# Shaping a minibinder against an RNA polymerase alpha subunit

This site poses a mixed chemical problem. The exposed edge of a β-strand offers backbone hydrogen bonds, a neighboring helical surface offers nonpolar and aromatic side chains, and arginines place positive charge alongside both. The target is the RNA polymerase alpha subunit from Rotaria, possibly just one domain of it.

Target sequence: MSNLEKLTLSLRVRGRNSFIDGIYLHNYVLTQMPHLHTFIFNIVTDFVRINQQLKPSSDDIRRTFIEKGYHVDCSVEYNDAKGGRCHVYSLPFNIERIRYITHSFSGGMFMNVRVLHMCDLTHPFEHDLFARISHSFPLLSNLTITNIMPQNENRSQQLVESEEASSIIEYSHLVELSFSYASTHIDYVEQFLCSLNTRLPCLSKLHVEYEHLVTVTKNFTRNTTRMNCAKLKHINFRRKLGIIRSKDFYLYFEES

Starting binder, 63 residues: MERTLIKRVNATEEEADKQTLLQVAETIKEFEAEGVAGLYRFKILSDYFGVEAEATLEFKKKS

The two are predicted to dock like this:
Amino acid sequence: MSNLEKLTLSLRVRGRNSFIDGIYLHNYVLTQMPHLHTFIFNIVTDFVRINQQLKPSSDDIRRTFIEKGYHVDCSVEYNDAKGGRCHVYSLPFNIERIRYITHSFSGGMFMNVRVLHMCDLTHPFEHDLFARISHSFPLLSNLTITNIMPQNENRSQQLVESEEASSIIEYSHLVELSFSYASTHIDYVEQFLCSLNTRLPCLSKLHVEYEHLVTVTKNFTRNTTRMNCAKLKHINFRRKLGIIRSKDFYLYFEES
Amino acid sequence: MERTLIKRVNATEEEADKQTLLQVAETIKEFEAEGVAGLYRFKILSDYFGVEAEATLEFKKKS
Repeated sequence: MSNLEKLTLSLRVRGRNSFIDGIYLHNYVLTQMPHLHTFIFNIVTDFVRINQQLKPSSDDIRRTFIEKGYHVDCSVEYNDAKGGRCHVYSLPFNIERIRYITHSFSGGMFMNVRVLHMCDLTHPFEHDLFARISHSFPLLSNLTITNIMPQNENRSQQLVESEEASSIIEYSHLVELSFSYASTHIDYVEQFLCSLNTRLPCLSKLHVEYEHLVTVTKNFTRNTTRMNCAKLKHINFRRKLGIIRSKDFYLYFEES
Repeated sequence: MERTLIKRVNATEEEADKQTLLQVAETIKEFEAEGVAGLYRFKILSDYFGVEAEATLEFKKKS
């Protein structure tokens, strides 16, 4: 038996016939750790095959944790195409790092989270999701994006015709932005680096494929990407030996 | 000090979540047996790719 007293667990499960609840965790996790007195968790059960006669509410799921002595927040959603989704997490949420945020993220306020990984294998991230992320994680300093799905075409048309000054998303404290190599569509580079979409006043570190950066900046000449790149001090790409950095490259990232 | 480990679970679709959670417990026991204070991180990956677990735990010196 384990003598572990404190555990932080992130768990993501898809395709179950039921949501993971406090009873299930007791039976399969907590019984293995009888000395555990601090259990911090973030659990997503997604694509649950719905029993039409039994659809647990968020309160039903929350009660199973409360009965075990845990304060939680819980959201439950049902969708004909996607089945059921349950997101349950311990309170107070003092985890500084979250992984496994998908397209179905619905909101919340996570005042302590500094590091976020958004990853989805089946659905694109859209502009409105990034707006929800900016509001839900006000102190976010490090963001990683993993998603190979292209964004919707309507997003580009919406931006071109907009005269609305307030549709731009701001990540006021974001210092480091990473697009997972070979696993992230170029649309997300456009989403974050174009000042018509996003403002990144504190961005200083960028991890991006070189070809994506060249394309989005129009070979380091595009004005609408200069603002978000103005304070960059470190750019990390998949390195090829012999990448020649042009005068435009150095002038583009020269800060005043 | 931070340590990272990745483990794989060979399980059927119907048992993958159970076996993944049992492997979380077993991995914690393995780190505990090492007897070294520090921060440990690990991932458990299922052969059925719909299940992932990531854990962070800290062992402190006995006072």

All structures and binding changes described here are a model's predictions, not laboratory observations.

The binder's third strand pairs with the target strand from Thr8 to Arg14. Along the binder's first helix, Leu21 rests against target Leu11, Tyr24 and Val29, and Ile28 against target Leu4, Leu7 and Met33. Each trial makes paired substitutions in the baseline, the best design so far. Substituted positions always belong to the binder.

## Trial 1: Glu52Trp + Ala53Trp

The Glu52Trp + Ala53Trp variant is predicted to perform worse than the baseline. Glu52 pairs its backbone with target Arg12 and leans on target Tyr100, while Ala53 grazes target Ser10 and Leu11. The variant has no reliable placement, perhaps because adjacent indole rings crowd the paired strands.

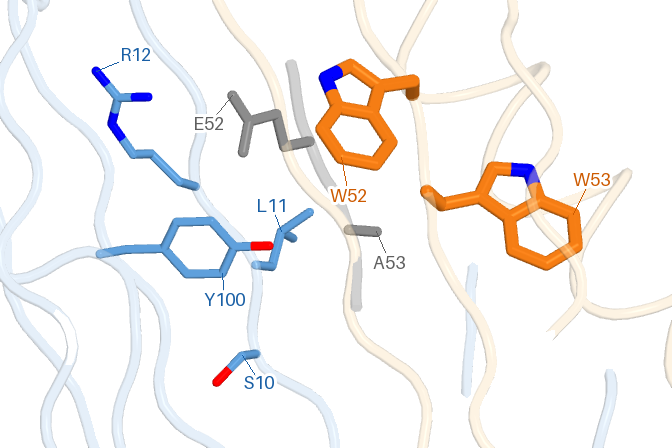
Glu52Trp + Ala53Trp laid onto the baseline pose near target Ser10, Leu11, Arg12 and Tyr100, with old side chains gray, new ones orange and target residues blue. Throughout, dashed lines are the polar contacts of just the one model drawn; only those that persist from model to model count as bonds in the text.

## Trial 2: Ala25Thr + Arg41Leu

With Ala25Thr + Arg41Leu, the binder is expected to associate less readily. Removing Arg41 should relieve repulsion from target Arg97, yet no dependable pose emerges. Ala25 lies just within reach of target Gln32, and β-branched threonine may suit that helical position poorly, though either substitution could be responsible.

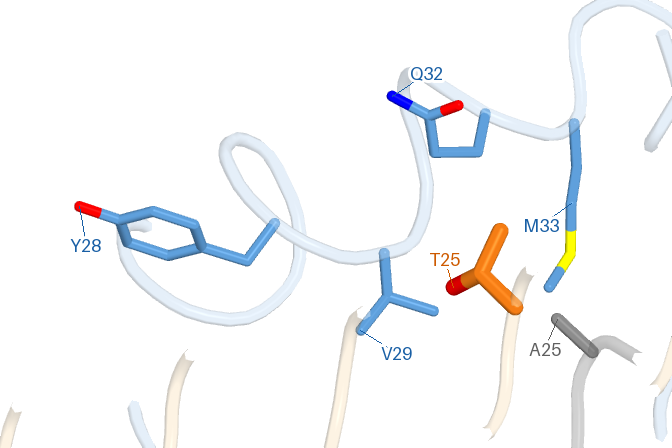
Ala25Thr with target Tyr28, Val29, Gln32 and Met33.

## Trial 3: Asp17Asn + Ala53Gly

Asp17Asn + Ala53Gly appears inconsequential for predicted binding. Asp17 forms a salt bridge with target Arg16 and a hydrogen bond to target Tyr24. Neutral asparagine gives these up for packing and a backbone hydrogen bond with that same arginine. Gly53, like alanine, only skims the target strand. The exchanges seem to balance, and the baseline stays.

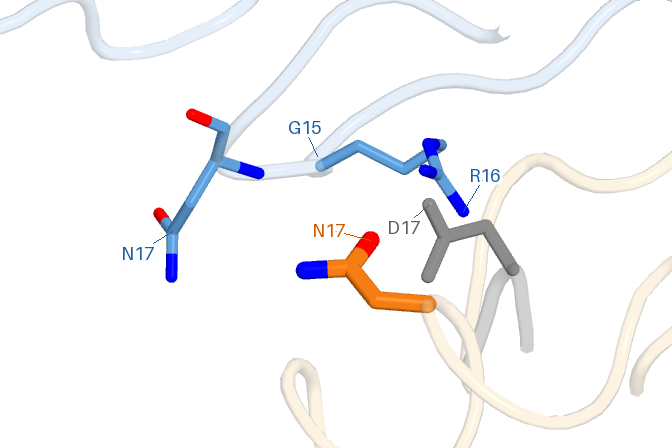
Asp17Asn near target Gly15, Arg16 and Asn17, with the old binder laid onto the new pose.

## Trial 4: Lys29Val + Arg41Lys

Lys29Val + Arg41Lys leaves the modelled grip about as it was. Lys29 only brushes target Gln32, Arg41 sits near the like charge of target Arg97, and neither replacement makes a lasting contact. The pose shifts: binder Glu58 gains backbone pairing with target Glu5, while binder Leu21 loses target Leu11. Neither substitution is kept.

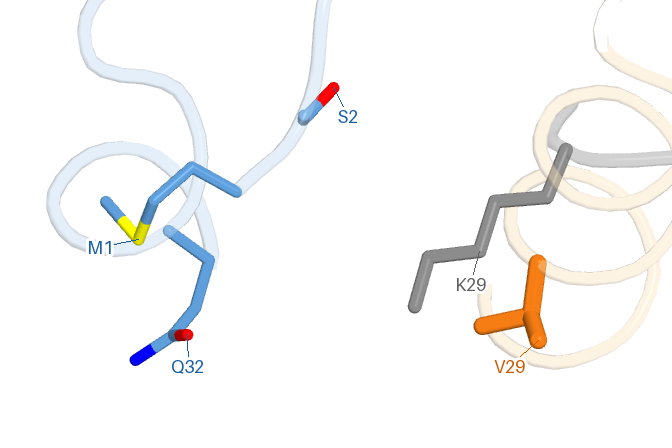
Lys29Val with target Met1, Ser2 and Gln32.

## Trial 5: Glu13Arg + Ala55Tyr

The Glu13Arg + Ala55Tyr variant performs worse than the baseline in the model. Glu13 lies near target Arg49, so reversing its charge may introduce repulsion. Ala55 lightly touches target Leu7, Thr8 and Leu9, where tyrosine may lack room. With no trustworthy pose, both explanations remain inferences.

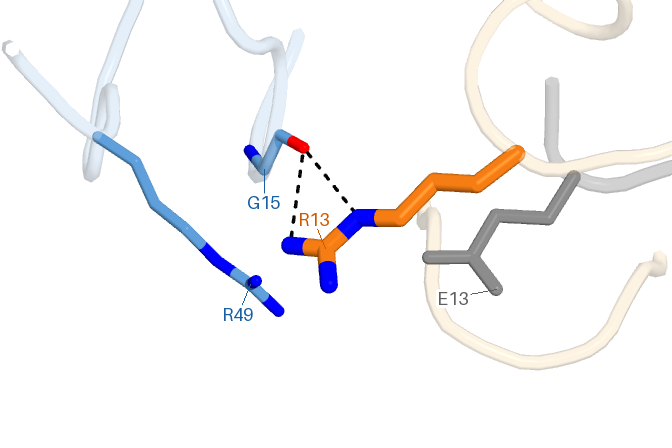
Glu13Arg with target Gly15 and Arg49.

## Trial 6: Tyr48Phe + Glu52Gln

With Tyr48Phe + Glu52Gln, the binder is predicted to associate more readily. Tyr48 grazes target Arg14, whereas Phe48 has no steady partner. Gln52 keeps the backbone pairing with target Arg12 and adds a hydrogen bond to that residue's backbone, but leaves target Tyr100. Binder Asp17 moves from target Arg16 and Tyr24 to Arg14. The credit cannot be divided, and both substitutions enter the baseline.

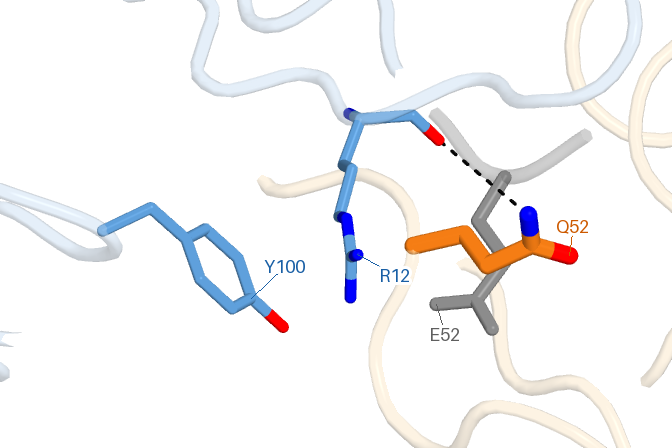
Glu52Gln with target Arg12 and Tyr100.

## Trial 7: Leu21Met + Ile28Thr

Leu21Met + Ile28Thr appears severely detrimental to predicted binding. In the baseline, Leu21 packs against target Leu11 and Val13, and Ile28 against target Met33. Methionine is nonpolar but more flexible than leucine, and threonine is smaller and more polar than isoleucine. Disturbing both packing points may be why the variant cannot be placed with confidence.

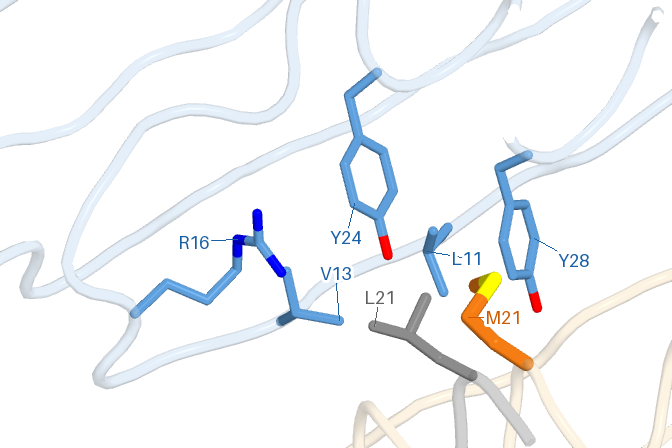
Leu21Met laid onto the baseline pose among target Leu11, Val13, Arg16, Tyr24 and Tyr28.

## Trial 8: Leu21Glu + Glu54Thr

Leu21Glu + Glu54Thr greatly loosens the modelled grip, and no clear pose survives. Glutamate would bring charge against target Leu11 and Val13, where shedding its water is costly. Glu54 pairs with target Ser10 through backbone atoms that threonine also has, making position 21 the likelier cause.

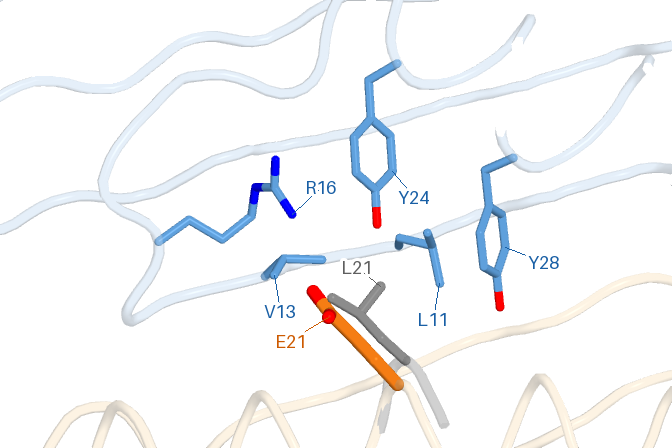
Leu21Glu with target Leu11, Val13, Arg16, Tyr24 and Tyr28.

## Trial 9: Ile28Asp + Phe59Ile

The Ile28Asp + Phe59Ile variant is predicted to perform far worse than the baseline. Aspartate puts a carboxylate where isoleucine meets target Met33, and Ile59 removes the ring that lies against target Asn3 and Leu4. The pose becomes uncertain, plausibly because this end of the interface loses nonpolar cover.

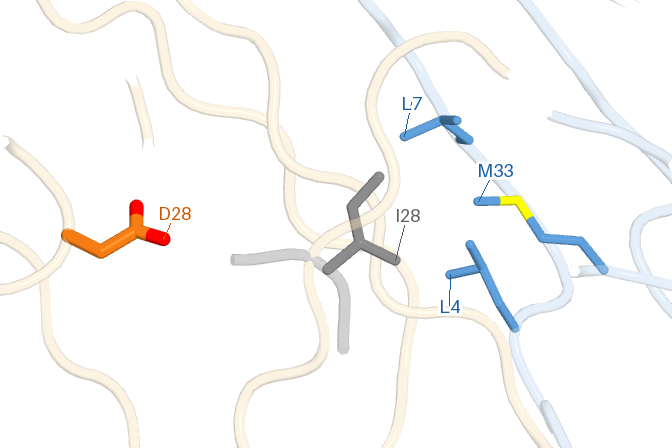
Ile28Asp laid onto the baseline pose near target Leu4, Leu7 and Met33.

## Trial 10: Ile28His + Glu54Lys

With Ile28His + Glu54Lys, the binder is expected to associate much less readily, and it has no reliable placement. Histidine's polar ring is probably a poor partner for target Met33. Lys54 could still pair its backbone with target Ser10, but it brings positive charge toward target Arg97. Both may contribute.

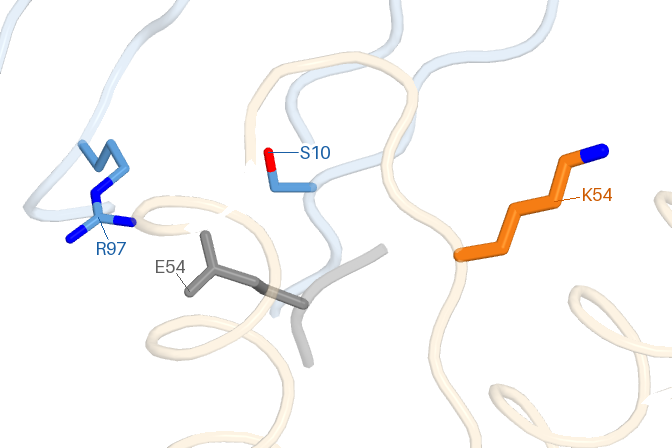
Glu54Lys laid onto the baseline pose near target Ser10 and Arg97.

## Trial 11: Ala25Pro + Ala55Asp

Ala25Pro + Ala55Asp appears highly detrimental to computed binding. Both alanines make only glancing contact, Ala25 with target Tyr28 and Ala55 with target Leu7, Thr8 and Leu9. Yet proline can kink a helix, and aspartate would place charge beside leucines. Either could explain the absence of a convincing pose: a lightly touching residue is not necessarily free to vary.

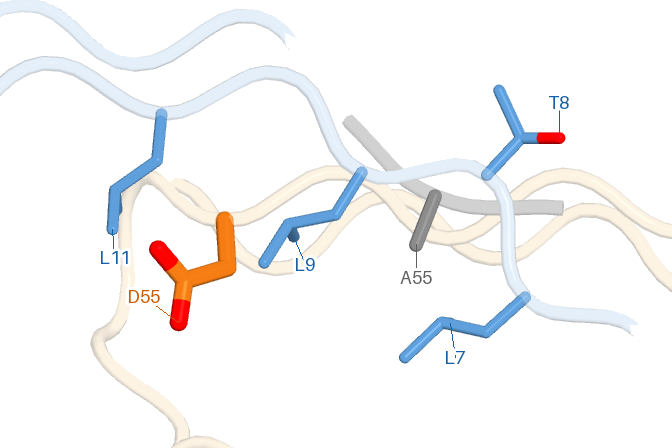
Ala55Asp laid onto the baseline pose near target Leu7, Thr8, Leu9 and Leu11.

## Trial 12: Asp17Asn + Gln52Glu

Asp17Asn + Gln52Glu greatly tightens the modelled grip. The pose shifts, and binder position 17 leaves target Val13 and Arg14 to hydrogen-bond with the target loop at Arg16, Asn17 and Ser18. Binder Thr20 also engages target Arg16. The restored Glu52 keeps only the backbone pairing with target Arg12.

The richer loop network may explain the gain, but Asp17Asn left the prediction level in trial 3, with different residues at positions 48 and 53, so context seems to matter. This variant becomes the baseline, with Phe48 retained.

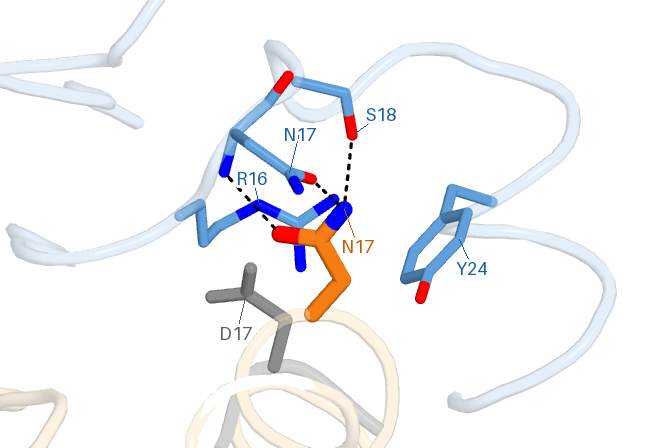
Asp17Asn near target Arg16, Asn17, Ser18 and Tyr24, with the old binder laid onto the new pose.

## Trial 13: Ala16Val + Ala53Val

The Ala16Val + Ala53Val variant is predicted to perform on par with the baseline. Ala16 only skims target Gly15, whereas Val16 packs against target Arg16. Val53 remains in light contact with the target strand. The hydrogen bond between binder Asn17 and the target Asn17 side chain disappears, perhaps offsetting the added packing. The baseline stays.

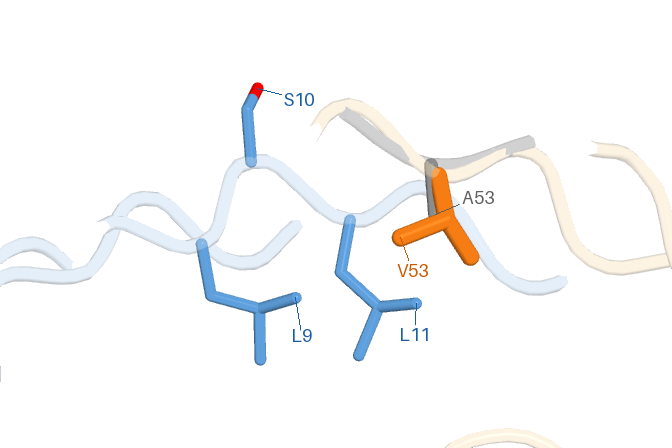
Ala53Val with target Leu9, Ser10 and Leu11.

## Trial 14: Ala25Asp + Glu52Gly

With Ala25Asp + Glu52Gly, the binder is expected to associate far less readily. Ala25 now packs against target Val29, an unwelcoming neighbor for a carboxylate. Glycine can in principle maintain the pairing with target Arg12, but its flexibility may destabilize the binder strand. No dependable pose is available to distinguish these effects.

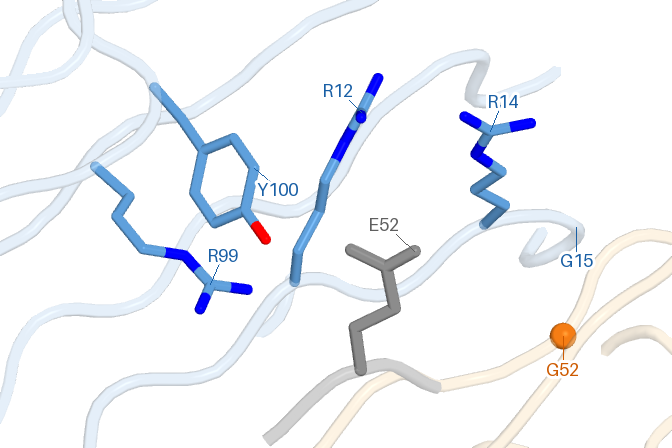
Glu52Gly laid onto the baseline pose near target Arg12, Arg14, Gly15, Arg99 and Tyr100.

## Trial 15: Leu21Ile + Ile28Leu

Leu21Ile + Ile28Leu appears inconsequential for predicted binding. Ile21 keeps target Tyr28 but loses Ile20 and Tyr24, while Leu28 trades target Met33 for Leu7 and Leu9. Compared with trials 7 to 10, this suggests that branched aliphatic character matters more than the exact isomer. Neither substitution is carried forward.

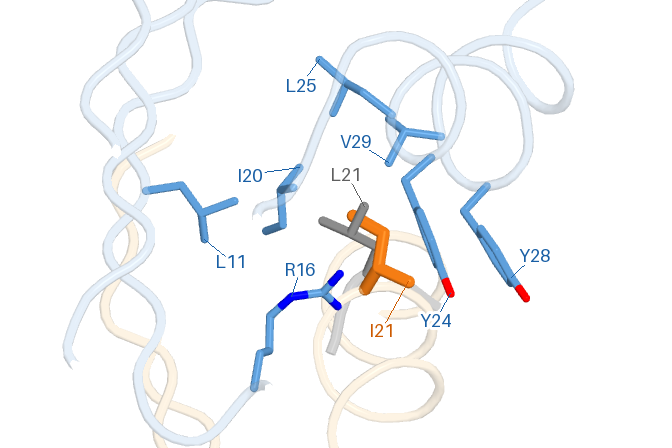
Leu21Ile among target Leu11, Arg16, Ile20, Tyr24, Leu25, Tyr28 and Val29.

## Trial 16: Asn17Asp + Gly50Val

Asn17Asp + Gly50Val tightens the modelled grip. Like the asparagine, Asp17 hydrogen-bonds to the target loop from Arg16 to Ser18, and it adds a salt bridge with target Arg16 and packing against target Tyr24. Val50 preserves glycine's backbone pairing with target Arg14 and, being a better strand former, may steady it. Either could supply the gain, and both enter the baseline.

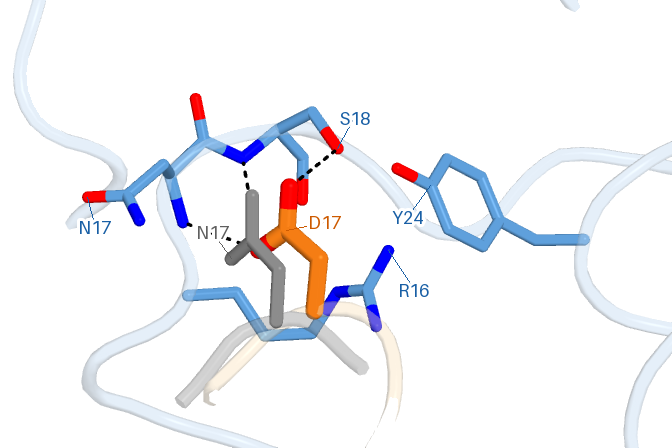
Asn17Asp with target Arg16, Asn17, Ser18 and Tyr24.

## Trial 17: Asp17Tyr + Lys18Leu

The Asp17Tyr + Lys18Leu variant is predicted to perform worse than the baseline. Tyr17 makes backbone hydrogen bonds with target Arg16 and Tyr24, but forfeits the salt bridge and the bonds to target Asn17 and Ser18. Leu18 packs against target Tyr28 as lysine does, so the dismantled loop network is the likelier cause.

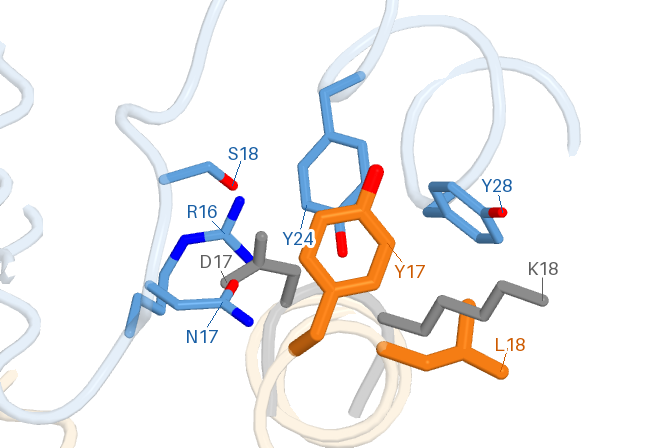
Asp17Tyr + Lys18Leu with target Arg16, Asn17, Ser18, Tyr24 and Tyr28.

## Trial 18: Phe48Asn + Glu54Ser

With Phe48Asn + Glu54Ser, the binder is expected to associate about as readily as the baseline. Position 48 remains at the fringe, near target Arg14 and Gly15. Ser54 keeps the backbone pairing with target Ser10 but loses glutamate's salt bridges to target Arg97 and Arg99, suggesting that these are dispensable here. The baseline stays.

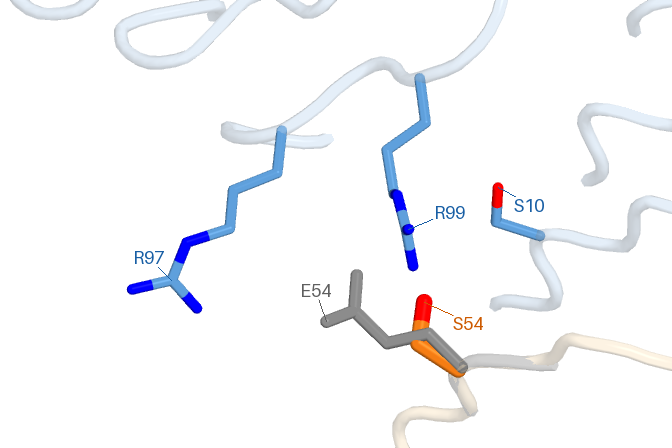
Glu54Ser with target Ser10, Arg97 and Arg99.

## The resulting design

The best design is the variant from trial 16, with a confidently modelled interface and much better predicted binding than the start. Positions 17 and 52 have returned to their original residues, so the net change is only Tyr48Phe + Gly50Val. Neither new side chain makes a substantial target contact, so their effect is presumably indirect.

Final sequence: MERTLIKRVNATEEEADKQTLLQVAETIKEFEAEGVAGLYRFKILSDFFVVEAEATLEFKKKS

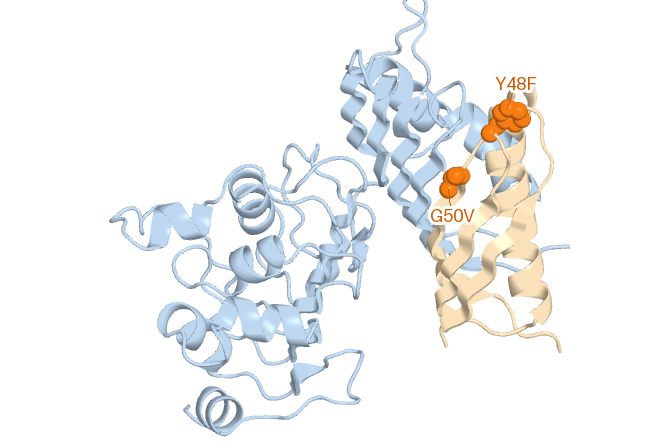
The whole final complex, with the target pale blue, the binder pale orange and side chains that differ from the start as orange spheres.

## What this target wants from a binder

The predictions favor a well-formed binder strand whose positions 50, 52, 54, 56 and 58 pair with the target backbone from Arg14 back to Glu5. Valine suits position 50, glutamate or glutamine 52, and glutamate or serine 54. Positions 53 and 55 are best kept small and uncharged.

On the binder helix, they favor leucine or isoleucine at 21 and 28, facing the nonpolar surface around target Tyr24, Val29, Leu7 and Met33, with alanine at 25 between them. Position 17 calls for a compact polar side chain, aspartate or asparagine, to engage target Arg16, Asn17 and Ser18. At the far end, binder Glu32 hydrogen-bonds to the target's N-terminal residues and Phe59 covers target Leu4.

Because substitutions come in pairs, the cautions are inferences. The predictions disfavor charged or polar groups in the nonpolar patch, proline in the helix, glycine at 52, bulky rings at 17, 52, 53 and 55, and added positive charge near the target's arginines.